# Nanobody substitutions against a Kingella immunity protein

Our target is the Immunity protein 63 domain-containing protein from Kingella.

Here is the target sequence: MFNFFRRPKILTFEQIRAETDRLRALIGAPDNVCPLLSSSFGDGSPFLRVVADGYIYANEERGHVYNERKTQDLDELLYWIMKDITFSMAVDYEVANRVPKTDFRRMLFAKDLELLGSLKPEWRERKQREYDAVLAQYPFNDEIGYKVA

And here is the starting nanobody, numbered sequentially along its chain: QVQLQESGGGLVQAGGSLRLSCAASGRTFRNFVLGWFRQAPGKEREFVAAVVLGIGVTYYADSVKGRFTISRDNAKNTVFLQMNSLKPEDTAVYYCAGSQNILNGYGPEAYDYWGKGTQVTVSS

The predicted pose of the binder on its target:
């Protein structure tokens, strides 16, 4: 039996931007929230480089590249991009709806999961596991007081 | 590696004010948290206030809300704690602390970097 195998097609930056624009529209992401960048501003904002054999997604601040990740899988790349957007939206939501005497992460995590889940249920499940791991180390603590933004 | 140095402690009368400073040297990132803890004699170290450097979001313990204000100077990697309406029960060593990630919460176990502390004494 002849097995077919092909490397995933690597999309152009503009094709990825078009897909992320579609996903942003589904969750109502404002244009100024984590825009997709093709080069570093040096301020820690993430940027995407499309290379011959994949996608590189990284942060750079003052000449230092960090969190550099590489993949050939479009779904993986889209998760990295969209989770930054949904997290930023969830931070804005928590600040605007802050509940006193409550761990801010309760609302932040819940909102982030809601946004990711509206895009793709598998992305919600993945983020849930990431947050579960954080909470295993750093459980919610409602006894630390909260402030006015 | 981040190193933290506090300054601005001292003796003040009840009802008075002090401003503490924390200078951070080394690399900090957008989600890096700088905050203040305090430890009174015979008590456990307790959270006071924090700010997320890149985002600017601030948090306060209930015991200081409305009296203390945390702020930052983006250009100098410096965080300030303005302490107004000081009470004798605010007497403590105040520690600047840093955490790599806002997701870890505000417990002292979430902070990886600590200053040496600065004494604040509020006399009645």
């Amino acid at each position: 039996m002849f097995n077919f195998f092909r490397r995933p097609k690597i999309l152009t930056f503009e094709q990825i931007r078009a897909e992320t624009d579609r996903l942003r529209a589904l969750i109502g992401a404002p244009d100024n929230v984590c825009p997709l960048l093709s080069s570093s501003f040096g301020d820690g904002s993430p940027f995407l480089r499309v290379v011959a054999d994949g996608y590189i997604y990284a942060n750079e601040e003052r000449g230092h590249v960090y969190n550099e990740r590489k993949t050939q899988d479009l779904d993986e790349l889209l998760y990295w991009i969209m989770k930054d957007i949904t997290f930023s939206m969830a931070v804005d939501y928590e600040v605007a709806n802050r509940v006193p005497k409550t761990d801010f992460r309760r609302m932040l995590f819940a909102k982030d999961l809601e946004l990711l889940g509206s895009l793709k249920p598998e992305w919600r499940e993945r983020k849930q596991r990431e947050y579960d791991a954080v909470l295993a180390q750093y459980p919610f603590n409602d006894e630390i007081g909260y402030k006015v933004a | 590696q981040v190193q933290l140095q506090e300054s601005g402690g001292g003796l003040v009368q009840a009802g008075g004010s002090l401003r503490l400073s924390c200078a951070a040297s080394g690399r900090t990132f957008r989600n890096f948290v700088l905050g203040w803890f305090r430890q009174a004699p015979g008590k456990e170290r307790e959270f006071v206030a924090a700010v997320v450097l890149g985002i600017g979001v601030t948090y306060y313990a209930d015991s200081v809300k409305g009296r203390f204000t945390i702020s930052r100077d983006n250009a100098k990697n410096t965080v300030f704690l303005q302490m107004n309406s000081l009470k004798p029960e605010d007497t403590a060593v105040y520690y600047c602390a840093g955490s790599q990630n806002i997701l870890n919460g505000y417990g002292p176990e979430a902070y990886d970097y600590w200053g040496k502390g600065t004494q604040v004494t509020v006399s009645s």

However plausible they look, all the structures and binding effects here are computed, not measured.

## Round 1: R30Y and G105Y

The variant carrying R30Y and G105Y is predicted to bind far less tightly than the starting design, our first template. R30 in CDR1 only grazes target E61, and G105 in CDR3 only grazes target R105. With both tyrosines, the binder cannot be placed reliably. Perhaps a ring lacks room, but we cannot tell which substitution is responsible. We keep neither.

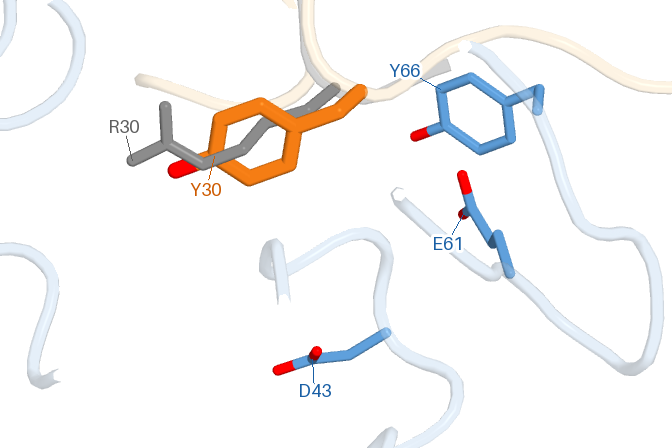
R30Y near target D43, E61 and Y66, with the variant overlaid on the template's pose, the old side chain gray, the new one orange and target residues blue. The close-ups each come from a single predicted structure, whose polar contacts are dashed; only those that persist from model to model count as bonds in the text.

## Round 2: N104W

As a result of N104W, predicted affinity is lost. In the template, this CDR3 asparagine rests against target Y138. You might imagine tryptophan stacking on that ring, yet no dependable binding arrangement emerges. Its broad, rigid side chain may be hard to accommodate, and the template stands.

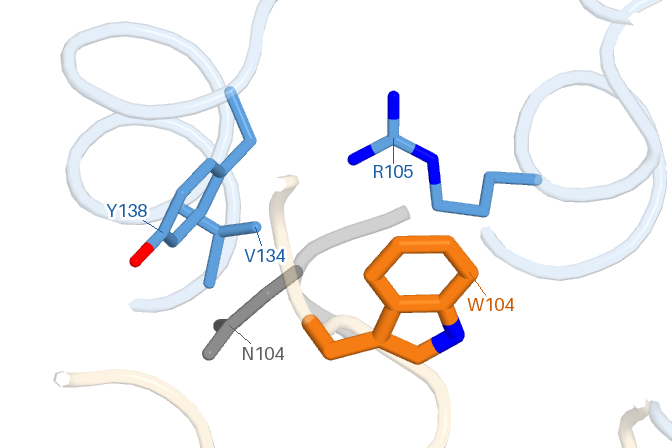
N104W beside target R105, V134 and Y138.

## Round 3: L103G and N104D

L103G and N104D are expected to render the binder much less potent at binding. Binder L103 nestles among target F87, F109 and Y131 and makes a backbone hydrogen bond to target R105, while binder N104 meets target Y138. The variant's placement is uncertain. Glycine removes the packing side chain and loosens the loop, and aspartate adds a negative charge. Either could hurt, and we drop both.

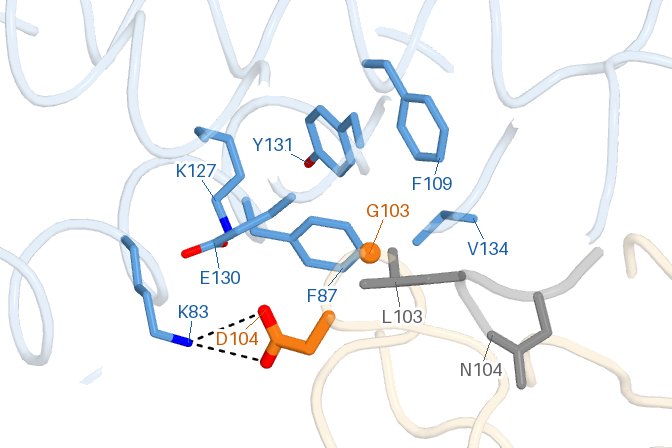
L103G and N104D with target residues including F87, F109, Y131 and V134.

## Round 4: G107W

Taken alone, the G107W variant is predicted to bind less tightly than the template. This CDR3 glycine just brushes target I144, and the tryptophan version finds no convincing position on the target. The loop may need glycine's small size or backbone freedom, so G107 stays.

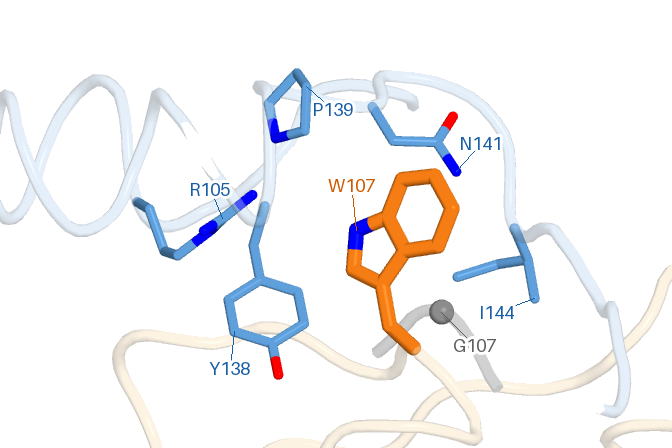
G107W among target R105, Y138, P139, N141 and I144.

## Round 5: R27N

With R27N, modelled affinity is essentially neither gained nor lost. R27 in CDR1 lies against target H64 and hydrogen-bonds to it, whereas asparagine makes no lasting contact. We can infer that this interaction contributes little. With nothing gained, the template keeps R27.

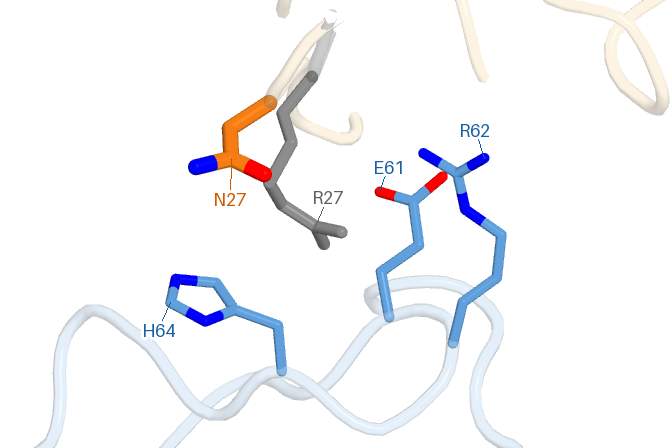
R27N near target E61, R62 and H64.

## Round 6: T58E and Y59V

T58E and Y59V are predicted to make the nanobody a weaker binder. In CDR2, T58 makes a backbone hydrogen bond to target R98, and Y59 leans on target R98 and F104. The variant gives us no trustworthy contacts to compare. Valine may be too short to replace the ring, though the glutamate could also be responsible. Neither goes forward.

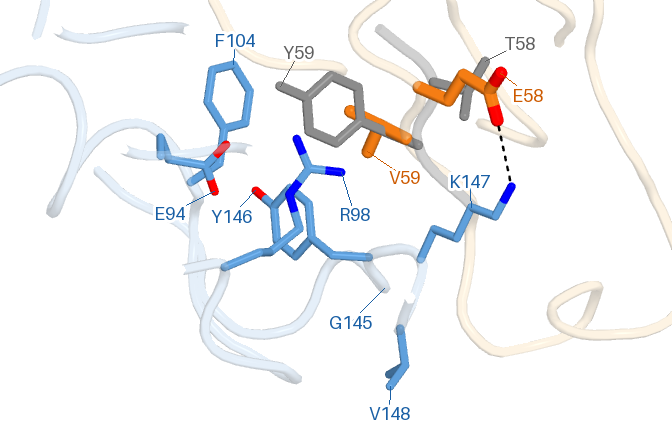
T58E and Y59V with target residues including E94, R98, F104 and Y146.

## Round 7: N31R and N104R

The variant with N31R and N104R is modelled as binding more tightly than the template. N31 in CDR1 has no stable partner, but arginine there forms a salt bridge with target D84 and lies against target F87. Its charged tip and long hydrocarbon stem suit an acid beside an aromatic ring. In CDR3, R104 keeps the packing on target Y138 that asparagine provides. The new CDR1 contacts are a tempting explanation, but the substitutions arrive together, so the credit goes to the pair. This becomes our template.

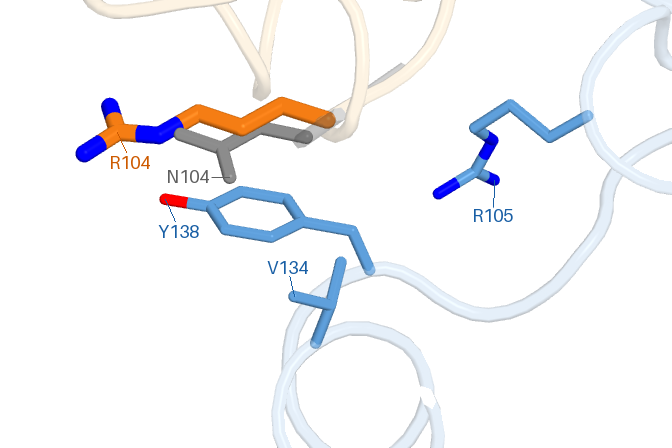
N104R beside target R105, V134 and Y138.

## Round 8: R31V

As a result of R31V, a great deal of predicted affinity is lost. Valine cannot make arginine's salt bridge to target D84, and the variant has no reliable pose. Its short, branched side chain may also miss target F87 or disturb CDR1, so we should not assume charge is the explanation. We keep R31.

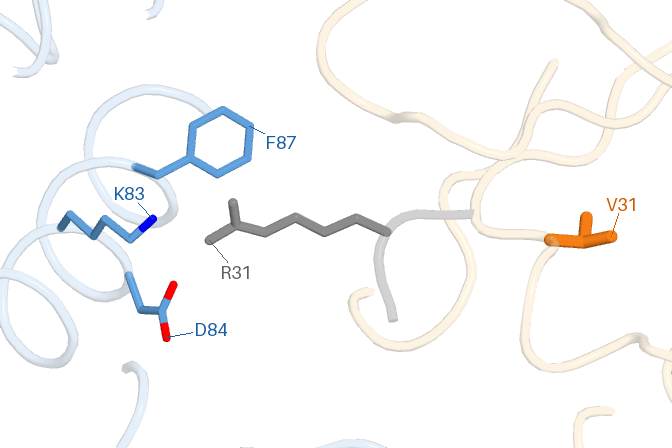
R31V near target K83, D84 and F87, with the variant overlaid on the template's pose.

## Round 9: Y106L

Y106L is expected to render the binder far more potent at binding. This CDR3 position packs against target F104 and I144 both before and after, so the partners alone don't explain the gain. Plausibly, the smaller, wholly nonpolar leucine fits that hydrophobic patch more comfortably. L106 joins the template.

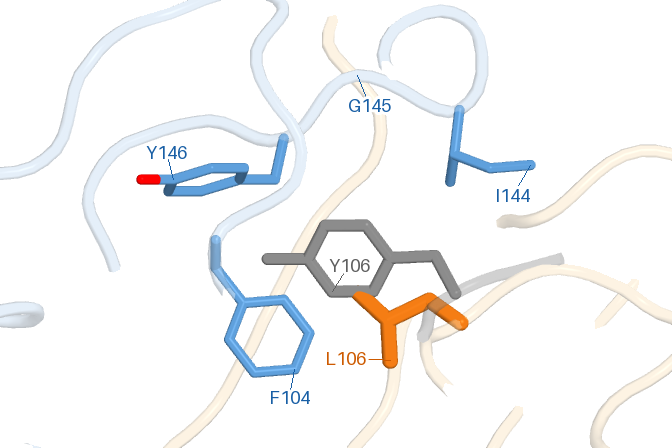
Y106L with target F104, I144, G145 and Y146.

## Round 10: F29D

On its own, the F29D variant is predicted to bind about as tightly as the template. Aspartate in CDR1 still sits against target Y66, suggesting that the phenylalanine ring is dispensable. Notice that binder R31 also loses its salt bridge to target D84, with no evident net cost. The template is unchanged.

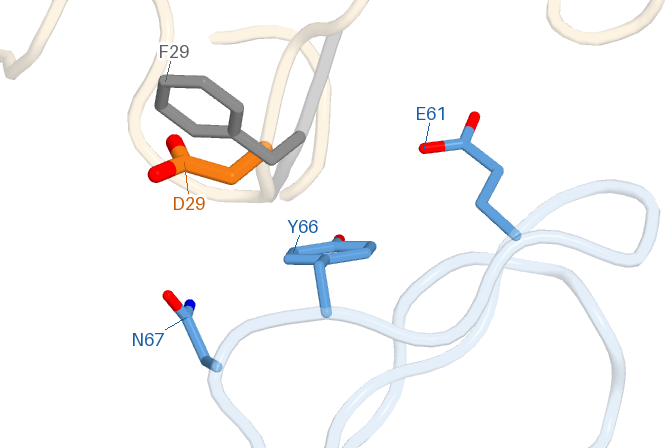
F29D beside target E61, Y66 and N67.

## Round 11: R30K

With R30K, computed affinity stays about where it is. In the current template, R30 makes a backbone hydrogen bond to target Y66. Lysine instead forms a salt bridge with target D84, while binder R31 loses its own. The acid trades partners, which may be why nothing is gained. We stay with R30.

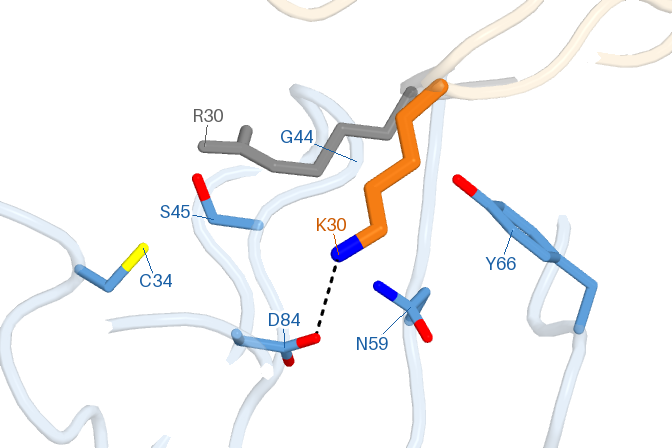
R30K with target residues including G44, S45, Y66 and D84.

## Round 12: G105P and L106Y

G105P and L106Y are predicted to leave the binder far weaker than the template, and it sits differently on the target. Binder G105 lightly touches target F104 and R105, whereas proline holds no steady contact. Position 106 keeps target I144 but exchanges target F104 for Y138. Restoring tyrosine undoes a favorable substitution, and proline may also distort the loop, but we cannot separate their shares. We discard both.

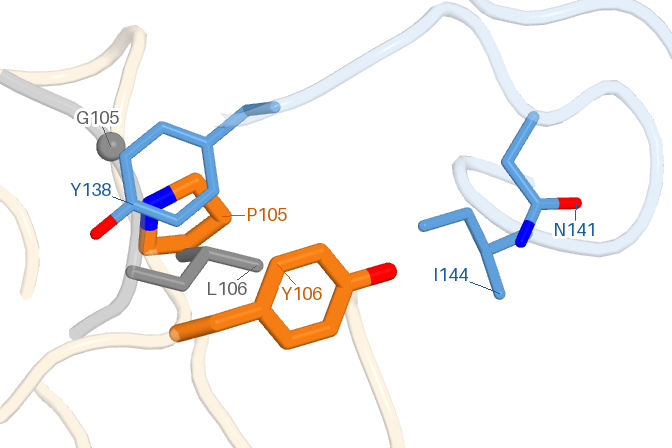
G105P and L106Y near target Y138, N141 and I144, with the template overlaid on the variant's pose.

## Round 13: R31Y

Taken alone, the R31Y variant is expected to bind about as tightly as the template. Tyrosine gives up the salt bridge to target D84 but still lies against target F87. Compare that with valine: reaching the target's ring seems to matter more here than carrying a charge. R31 remains in the template.

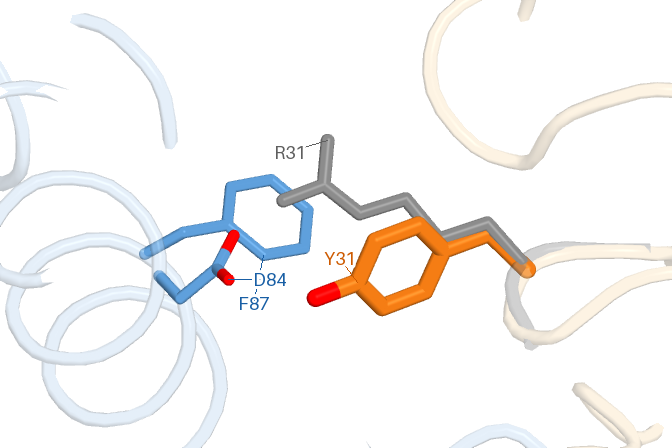
R31Y beside target D84 and F87.

## Round 14: F29H and I55L

As a result of F29H and I55L, predicted affinity is not appreciably gained or lost. Histidine preserves the CDR1 contact with target Y66, as aspartate does. In CDR2, I55 skims target F87 and V91, and leucine makes no persistent contact, so there seems little to lose. Neither is carried forward.

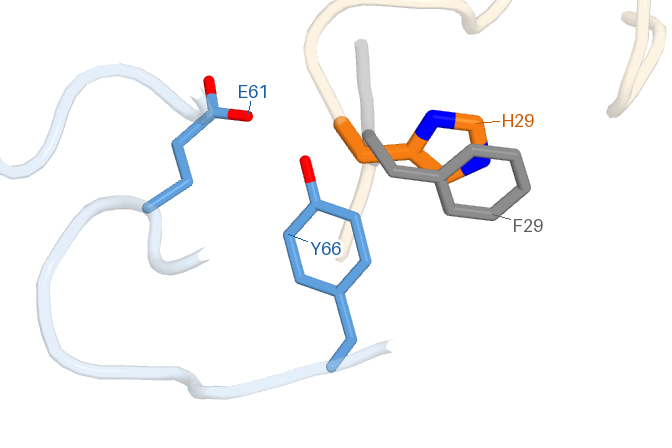
F29H near target E61 and Y66.

## Round 15: I102V and L103T

I102V and L103T are predicted to render the binder more potent at binding. In CDR3, I102 contacts target F104, while valine meets both target F87 and F104. Threonine at 103 gives up target Y131 but retains target F87 and F109, along with the backbone hydrogen bond to target R105.

Now look beyond the substitutions. Binder I55 comes to rest on target F87, and binder R104 gains a backbone hydrogen bond to target R105 and a hydrogen bond to target Y138. Slightly smaller side chains may let the loop settle closer, though we cannot credit either substitution alone. We keep both.

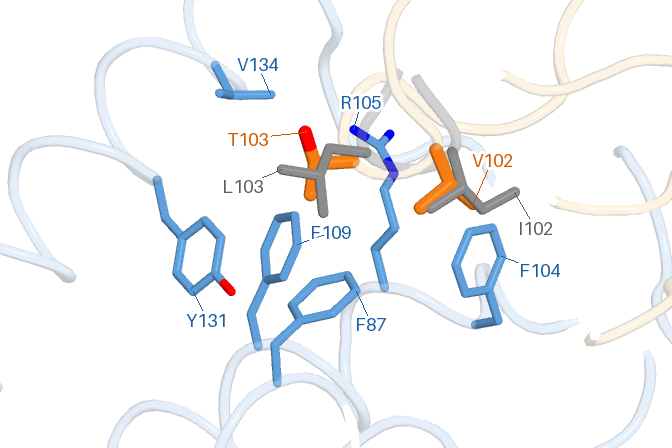
I102V and L103T among target F87, F104, R105, F109, Y131 and V134.

## The design with N31R, I102V, L103T, N104R and Y106L

That gives us our best design, with a confidently modelled interface and far better predicted binding than the starting nanobody.

Here is its sequence: QVQLQESGGGLVQAGGSLRLSCAASGRTFRRFVLGWFRQAPGKEREFVAAVVLGIGVTYYADSVKGRFTISRDNAKNTVFLQMNSLKPEDTAVYYCAGSQNVTRGLGPEAYDYWGKGTQVTVSS

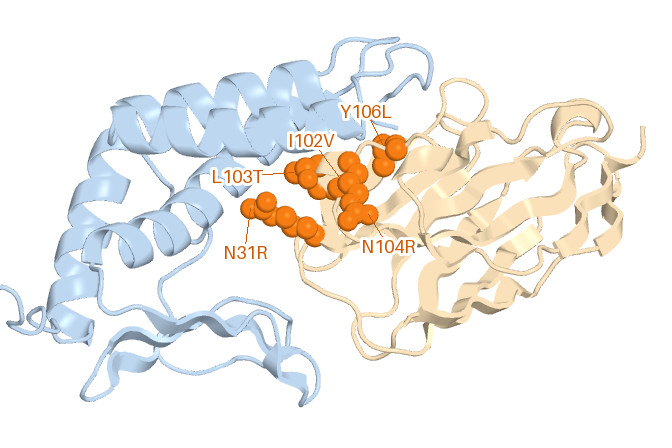
The whole final complex, with the target pale blue, the binder pale orange and the side chains from N31R, I102V, L103T, N104R and Y106L as orange spheres.

So what does this target want? The predictions favor a CDR3 that covers its aromatic residues F87, F104 and F109 with modestly sized side chains: valine at 102 paired with threonine at 103, and leucine at 106, the clearest gain from a single substitution. Between them, binder R104 packs along target Y138 and hydrogen-bonds to it, while backbone hydrogen bonds tie the loop to target R105.

In CDR1, they favor a side chain at 31 that reaches target F87, whether arginine or tyrosine, and the salt bridge to target D84 appears optional. Binder positions 27 and 29 tolerate the substitutions tried. In CDR2, they favor keeping T58 and Y59, which together engage target R98 and F104. The framework also meets target E61, R62 and I144, though no round varies it.

They disfavor tryptophan at binder positions 104 or 107, valine at 31, and glycine at 103 paired with aspartate at 104. Keeping binder G105 is prudent too, although it only ever changes alongside another residue. Above all, the predictions favor compact CDR3 side chains that preserve the packing over large rings.